A tryptophan on one of the helices of this dehydrogenase offers a broad aromatic face to a binder. Our binder is a nanobody, which starts with its CDR3 loop reaching past that ring and in among the target's loops.

The target: MTITLPTTPSFDLTGKRALVTGASSGIGLACATALARAGAHVTLVARRAGQLDALGQAFAREGLDADTLPLDITNLPALEREITVRDPFDIVVNSAGLARHSPAVETLVEDYDQVFSLNVKAAYFLFQYVARKLIEAGKPGSLISISSQMAHVGGIDRAVYCASKHAVEGFTKAMAIEWGKHNIRVNTLCPTFIKTDLTAVTFNDPEKRAWIERHIKLNRVGEVEDLMGAVVYLASAASAMVTGTSLKVDGGWTAE

The starting nanobody: QVQLQESGGGLVQAGGSLRLSCTASGRPVSDFDMGWFRQAPGKEREFVATVSRIGGSTDYADSVKGRFTISRDNAKNTVYLQMNSLKPEDTAVYYCAAIKVDFDEAQTVTFYWGQGTQVTVSS

Modelled complex:
């Protein structure tokens, strides 16, 4: 009697091309690093060339395979050109996002437009342009948005931001349905509070930190490393049946 | 901009009970996670109890668990703290807080405080 045991599909991204927006800091930087450490070639996208140059040098010092692309992704003609002239991206992580909070009755039209232009419109067309290249090449793909708990609930002074993240969850499901036949998966990743340079002010306040930790069932704030495994999972063959979903990495915050 | 007004503090003998109230104006209590904190003389302000905005779940400091109960009445725009089996170590100024949590890229937490109400428990 011979028993053949199944093998875990690979998490290896060798030979894959990844595009990461919002790559210069925080969660985007960690996601880009995770993909590169798993073997992917990573194109690092952010608006400011100086920040990208420093990041590119950090990747080079560690032997990680990356190039930089200074680009405002709300410039859709430029975004389309940059994607079109390149070999198809097998993986996208969209970590670019923006908030302009106000009471709903006081929301400025300009702030509404800025938030939607980046969080919704640019995100939508980024996925469209990448998916078009993949479909034309007959290649599978994995398209990932960094979302928020605000994509599933409301919040005071957050009407535009919440609407933008709900919109991303909406088109994620629709794109997953349409592109499943092309083996292009579309998902979101929803972190909890994650310690970054941007969020350090909150976590250096002992009273705020203690309050946050009481609400995270695993009793600690998240680190960027807590997301790095999830992004490699969603990017790799290990998640081949995962599409159209919202993966929460929130230490149990939303379980109740 | 929410404003909070505590009431119901006072002097009580050990073993007694008090009910604190926190009435909000400007914004509904249902917009916030709501909490009670306390500060004894010479000590740091400490967490007592919270009730979440979504789902209404509650949490308590170990020192008050089983003795204190937080509740929310959205129709009256009020949060309560029922304090039973009071001990002298419960003596403090009690503060109501409305807590706004931002799950955006900045991930901020903002506390809006009331003025506080004194609770004194005599032995």

Numbering runs sequentially along each chain, not by an antibody scheme. Every structure here is modelled, and every effect on binding is a computed judgment rather than a measurement. The tryptophan is the target's Trp211. We edit only the nanobody, always from the baseline, the best design so far.

## Variant 1

We change Val101 to Leu and Val109 to Gln, and binding is predicted to be much weaker. Both CDR3 valines lie against target Phe193, with Val101 also meeting target Trp253. The variant has no reliable pose, but longer side chains may crowd this hydrophobic patch.

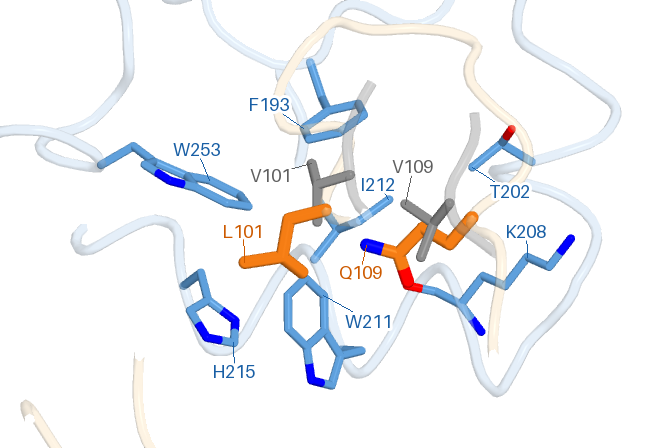
Val101 to Leu and Val109 to Gln, overlaid on the baseline pose near target Phe193 and Trp253, with old side chains gray, new ones orange and target residues blue. Throughout, dashed lines are the polar contacts of just the one model drawn; the text counts only contacts that most of the models share.

## Variant 2

With Asp31 to Phe and Asp104 to Ser, the modelled interface improves. In CDR1, Phe31 rests on target Ile156 as the aspartate did, plausibly a better match for that greasy side chain. In CDR3, Ser104 keeps the hydrogen bond to target His101 and the contact with Tyr161, without a charge to accommodate. Either edit could be responsible, and both enter the baseline.

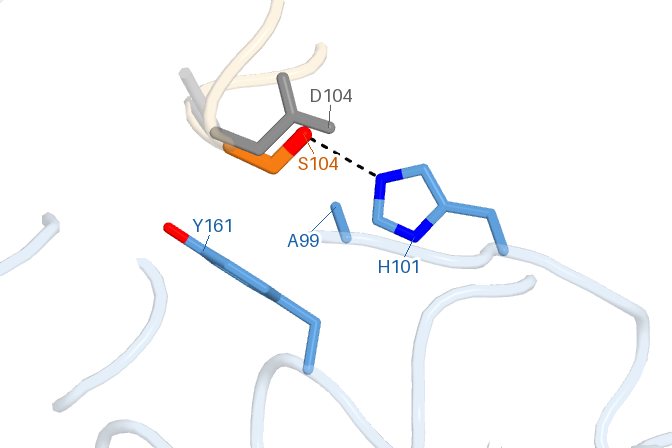
Asp104 to Ser, with target Ala99, His101 and Tyr161.

## Variant 3

Phe31 to Leu, Phe103 to Tyr and Val109 to Glu make binding far less likely, by the model. No convincing pose emerges. In the baseline, Phe103 nestles against target Met150, Phe193 and Trp253, and Val109 also has hydrophobic neighbors, so an added hydroxyl or charge may be unwelcome.

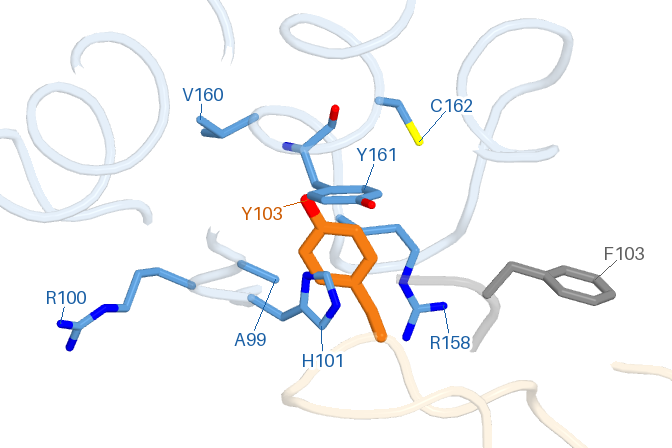
Phe103 to Tyr, overlaid on the baseline pose, with target His101, Arg158 and Tyr161.

## Variant 4

Phe32 to Tyr and Lys100 to Asp are predicted to stabilize the complex. Lys100 pairs with target Asp157 but sits close to the like charge of target Arg158. Asp100 forms a salt bridge with that arginine instead. Position 32 has no steady contact either way, so the charge reversal is the likelier cause. We carry both forward.

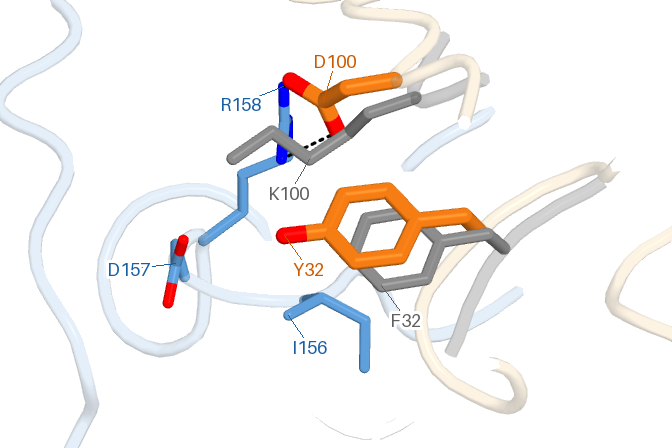
Lys100 to Asp and Phe32 to Tyr, with target Ile156, Asp157 and Arg158.

## Variant 5

Arg27 to Leu with Phe111 to Val is predicted to be very harmful. CDR1 loses its salt bridge to target Asp157. Phe111 lies against target Lys208 and Trp211, whereas the smaller valine only grazes the lysine. Either loss could explain the result.

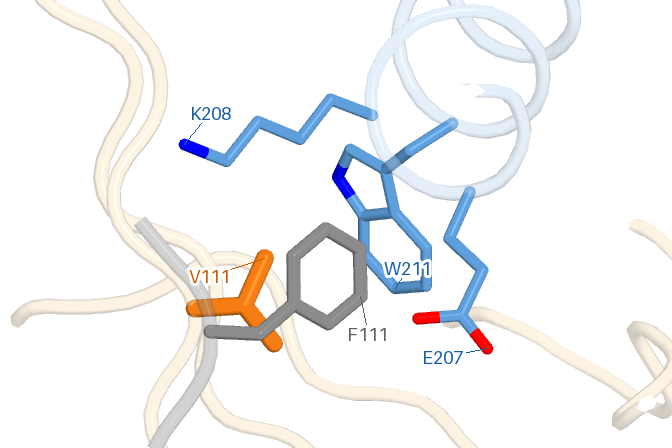
Phe111 to Val, with target Glu207, Lys208 and Trp211.

## Variant 6

After Asp33 to Ser and Thr108 to Ile, the modelled interface deteriorates sharply. Ser33 still meets target Trp211, but isoleucine has no hydroxyl to keep the threonine's hydrogen bond with target Thr202. The bond from binder Ser104 to target His101 also disappears.

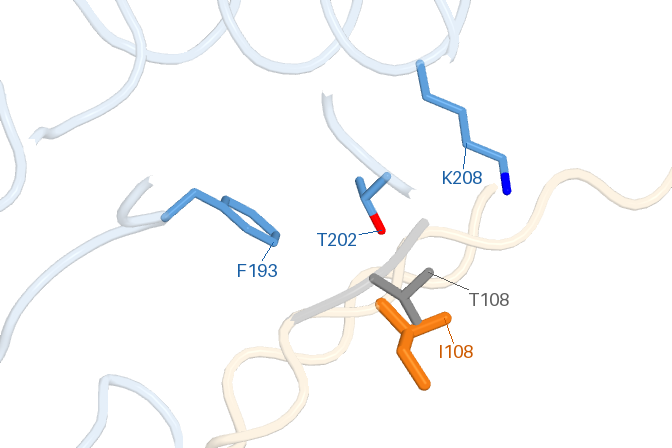
Thr108 to Ile, with target Phe193, Thr202 and Lys208.

## Variant 7

Ala106 to Asn and Thr108 to Lys are predicted to be harmless, with no real gain, so the baseline stays. Both new side chains merely brush the target. Position 108 again loses its bond to target Thr202, suggesting that it is dispensable, though a new salt bridge from binder Glu105 to target Lys165 may compensate.

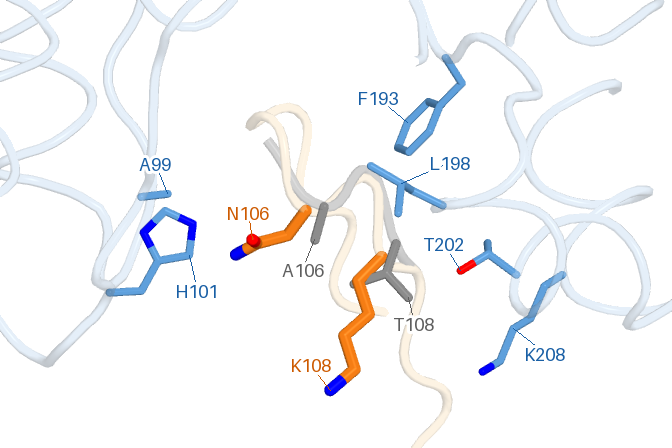
Ala106 to Asn and Thr108 to Lys, with target Ala99, His101, Phe193 and Thr202.

## Variant 8

With Arg53 to Phe and Ser104 to His, the nanobody is predicted to bind much more weakly. In CDR2, Arg53 donates a hydrogen bond to the backbone of target Gly154, which phenylalanine cannot do. His104 fits against target Ala99 and Tyr161 but gives up the bond to His101. The added bulk apparently does not repay these polar contacts.

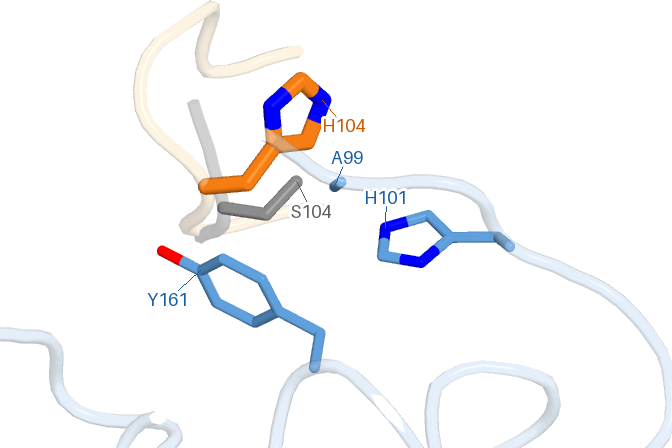
Ser104 to His, with target Ala99, His101 and Tyr161.

## Variant 9

Thr50 to Leu, Ile99 to Glu and Glu105 to Gln are predicted to destabilize the complex severely. The model cannot place this variant with confidence. Thr50 and Ile99 both touch target Trp211, so we may be crowding the ring and pressing a charge against it. Glu105, hydrogen-bonded to target Tyr161, meanwhile loses its charge.

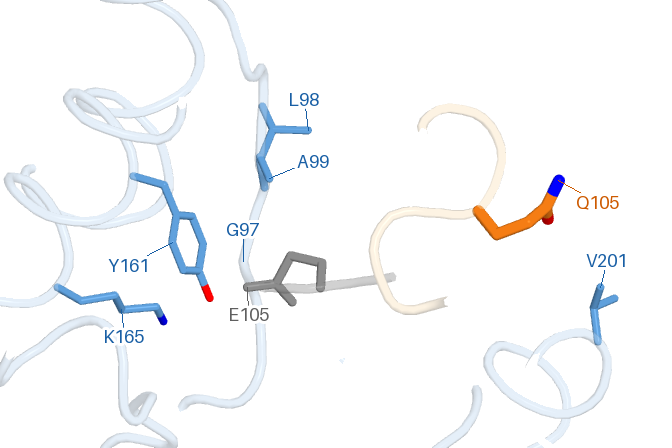
Glu105 to Gln, overlaid on the baseline pose, with target Gly97, Tyr161 and Lys165.

## Variant 10

The model makes binding far less likely for Asp102 to Lys with Gln107 to Met. Asp102 has a salt bridge to target Arg158 and a hydrogen bond to target His101, and lysine keeps neither. Methionine occupies roughly the glutamine's place, but lacks the amide that bonds to the target backbone at Thr192 and Ile194.

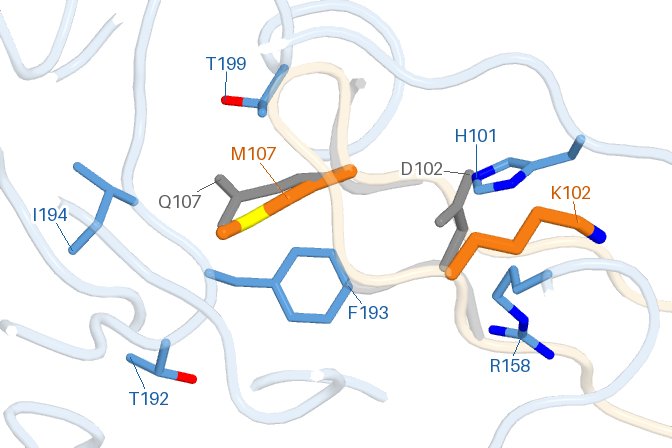
Asp102 to Lys and Gln107 to Met, with target His101, Arg158, Thr192 and Ile194.

## Variant 11

Ser52 to Arg, Phe103 to Gly and Ala106 to Ile together are predicted to tighten binding. In CDR2, Arg52 reaches target His215 and forms a salt bridge with Glu256, despite target Lys217 nearby. Ile106 settles on target Ala99, and binder Glu105 pairs with target Lys165.

Glycine gives up the phenylalanine's extensive packing. Perhaps it lets the loop relax, or perhaps the other edits outweigh a loss. All three join the baseline.

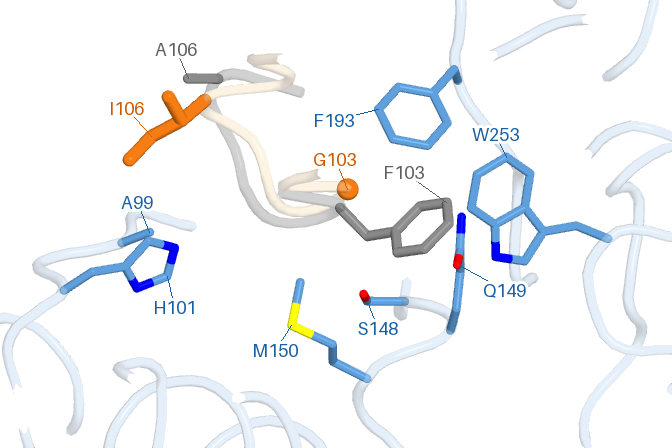
Phe103 to Gly and Ala106 to Ile, with target Ala99, Met150, Phe193 and Trp253.

## Variant 12

Glu105 to Asp and Gln107 to Glu look highly harmful in the prediction, which yields no dependable pose. Aspartate may be too short to reach target Tyr161 and Lys165. Glutamate at 107 cannot donate a hydrogen bond as glutamine can, which may matter beside the backbone of target Ile194.

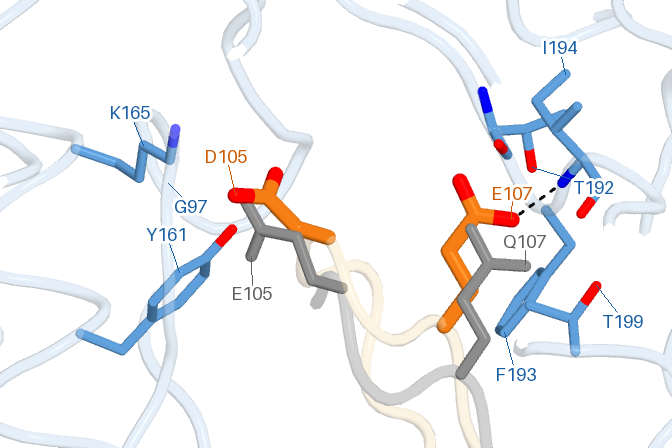
Glu105 to Asp and Gln107 to Glu, with target Tyr161, Lys165 and Ile194.

## Variant 13

For Thr50 to Lys, Ser104 to Leu and Glu105 to Met, predicted binding is far weaker. The pose is uncertain, so we reason from chemistry. Leucine and methionine cannot reproduce the polar bonds to target His101, Tyr161 and Lys165, and lysine brings a long, charged chain beside target Trp211.

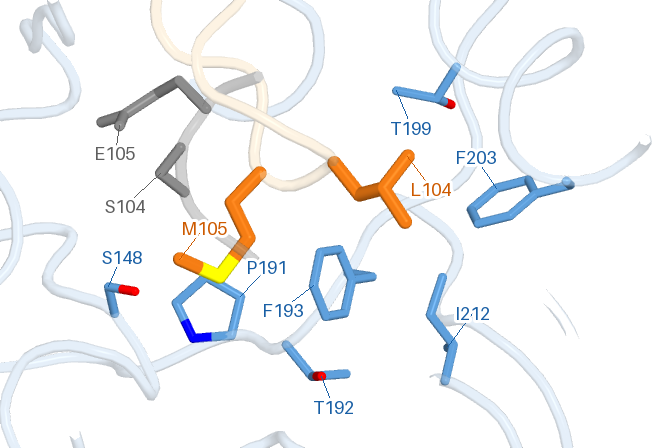
Ser104 to Leu and Glu105 to Met, with target Ser148, Thr192 and Phe193.

## Variant 14

Asp33 to Thr plus Val101 to Leu is predicted to be strongly destabilizing, and no clear pose remains. Asp33 borders target Trp211, while Val101 fits among target Phe193, Ile212 and Trp253. This second setback involving Leu101 suggests a tight space, although the edit is never tested alone.

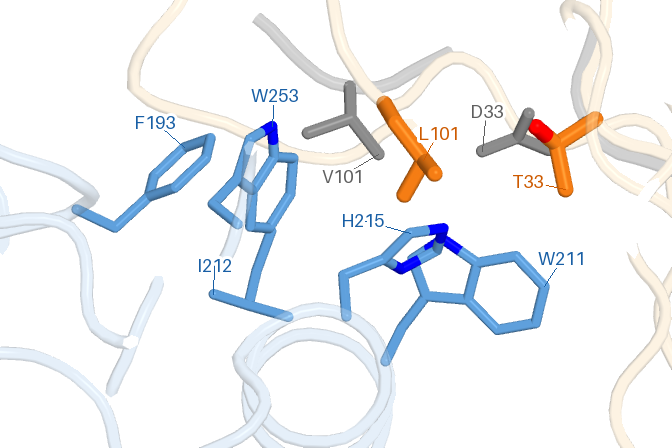
Val101 to Leu and Asp33 to Thr, overlaid on the baseline pose, with target Phe193, Trp211 and Trp253.

## Variant 15

Ser57 to Asp, Asp100 to Glu and Gly103 to Lys make the modelled interface much worse. In CDR2, Ser57 bonds to target Glu256, and the like-charged aspartate loses that contact. Glu100 still pairs with target Arg158 but also approaches the negative Asp157. Lys103 gains a hydrogen bond to target Gln149, yet puts a charge against target Phe193 and Trp253.

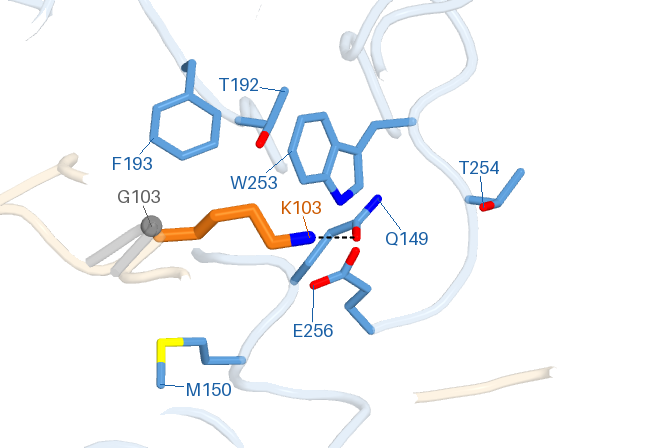
Gly103 to Lys, with target Gln149, Phe193 and Trp253.

## Variant 16

With Val101 to Glu, Glu105 to Tyr and Val109 to Thr, binding is much less likely, by the model, and the pose is unresolved. Both valines touch target Ile212, where polar replacements probably fit poorly. Tyrosine cannot supply the charge that pairs with target Lys165.

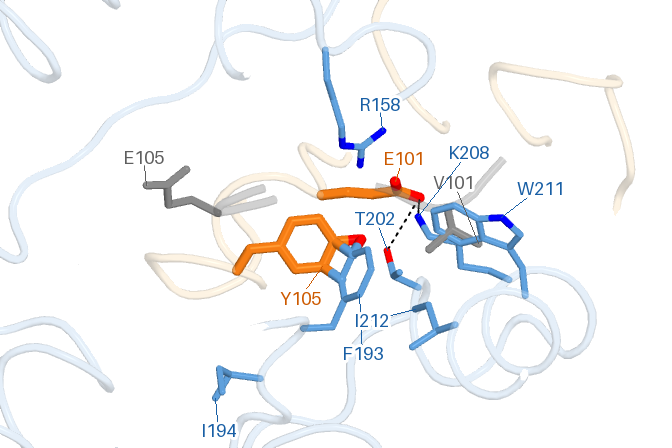
Val101 to Glu and Glu105 to Tyr, with target Phe193, Trp211 and Ile212.

## Variant 17

Gly103 to Pro and Phe111 to Met are predicted to weaken binding greatly, leaving no trustworthy pose. Proline restricts a backbone that glycine leaves free, and methionine removes the ring lying against target Glu207, Lys208 and Trp211. We cannot separate the two effects.

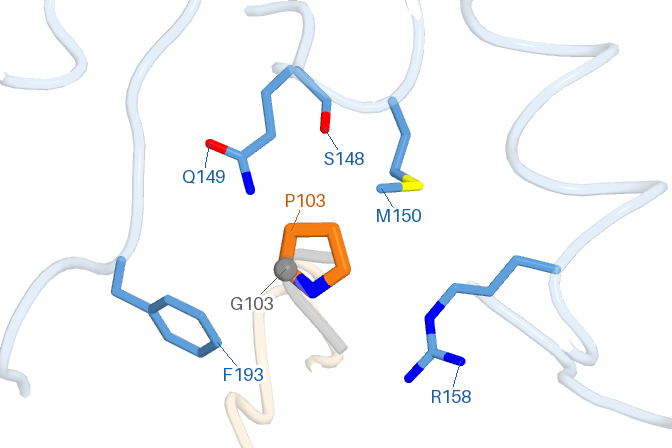
Gly103 to Pro, with target Ser148, Met150 and Phe193.

## What this target wants

The best design is variant 11, which carries Asp31 to Phe, Phe32 to Tyr, Ser52 to Arg, Lys100 to Asp, Phe103 to Gly, Asp104 to Ser and Ala106 to Ile. It is predicted to bind far better than the start, though confidence in its modelled interface is only moderate.

Its sequence: QVQLQESGGGLVQAGGSLRLSCTASGRPVSFYDMGWFRQAPGKEREFVATVRRIGGSTDYADSVKGRFTISRDNAKNTVYLQMNSLKPEDTAVYYCAAIDVDGSEIQTVTFYWGQGTQVTVSS

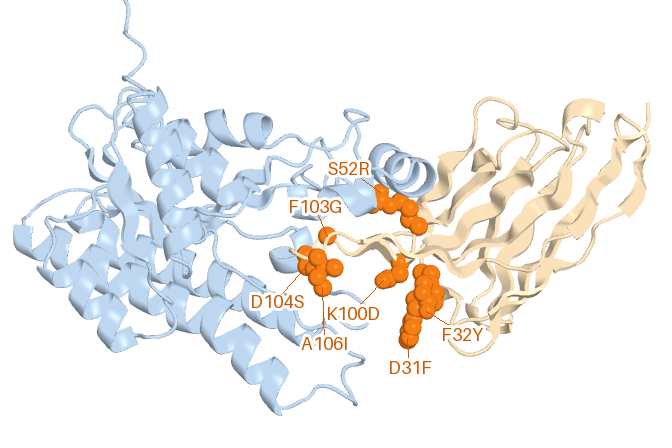
The final complex, with the target pale blue, the binder pale orange and side chains that differ from the start as orange spheres.

Since edits always come in groups, advice on any one position is an inference. The predictions favor a close hydrophobic fit over target Trp211, Phe193 and Ile212, supplied by binder Ile99, Val101, Val109 and Phe111. They also favor keeping binder Asp33 and Thr50 beside the tryptophan, with Phe31 on target Ile156 and Ile106 on target Ala99.

For polar contacts, they favor glutamate at 105 for target Tyr161 and Lys165, glutamine at 107 for the target backbone, and a small serine at 104 for target His101. Charges are best matched locally: aspartates at 100 and 102 for target Arg158, arginine at 27 for target Asp157, and arginine at 52 for target Glu256.

The predictions argue against larger or more polar replacements for the two valines, any tested substitute for Glu105 or Phe111, tyrosine, lysine or proline at 103, and an acid at 57 facing target Glu256.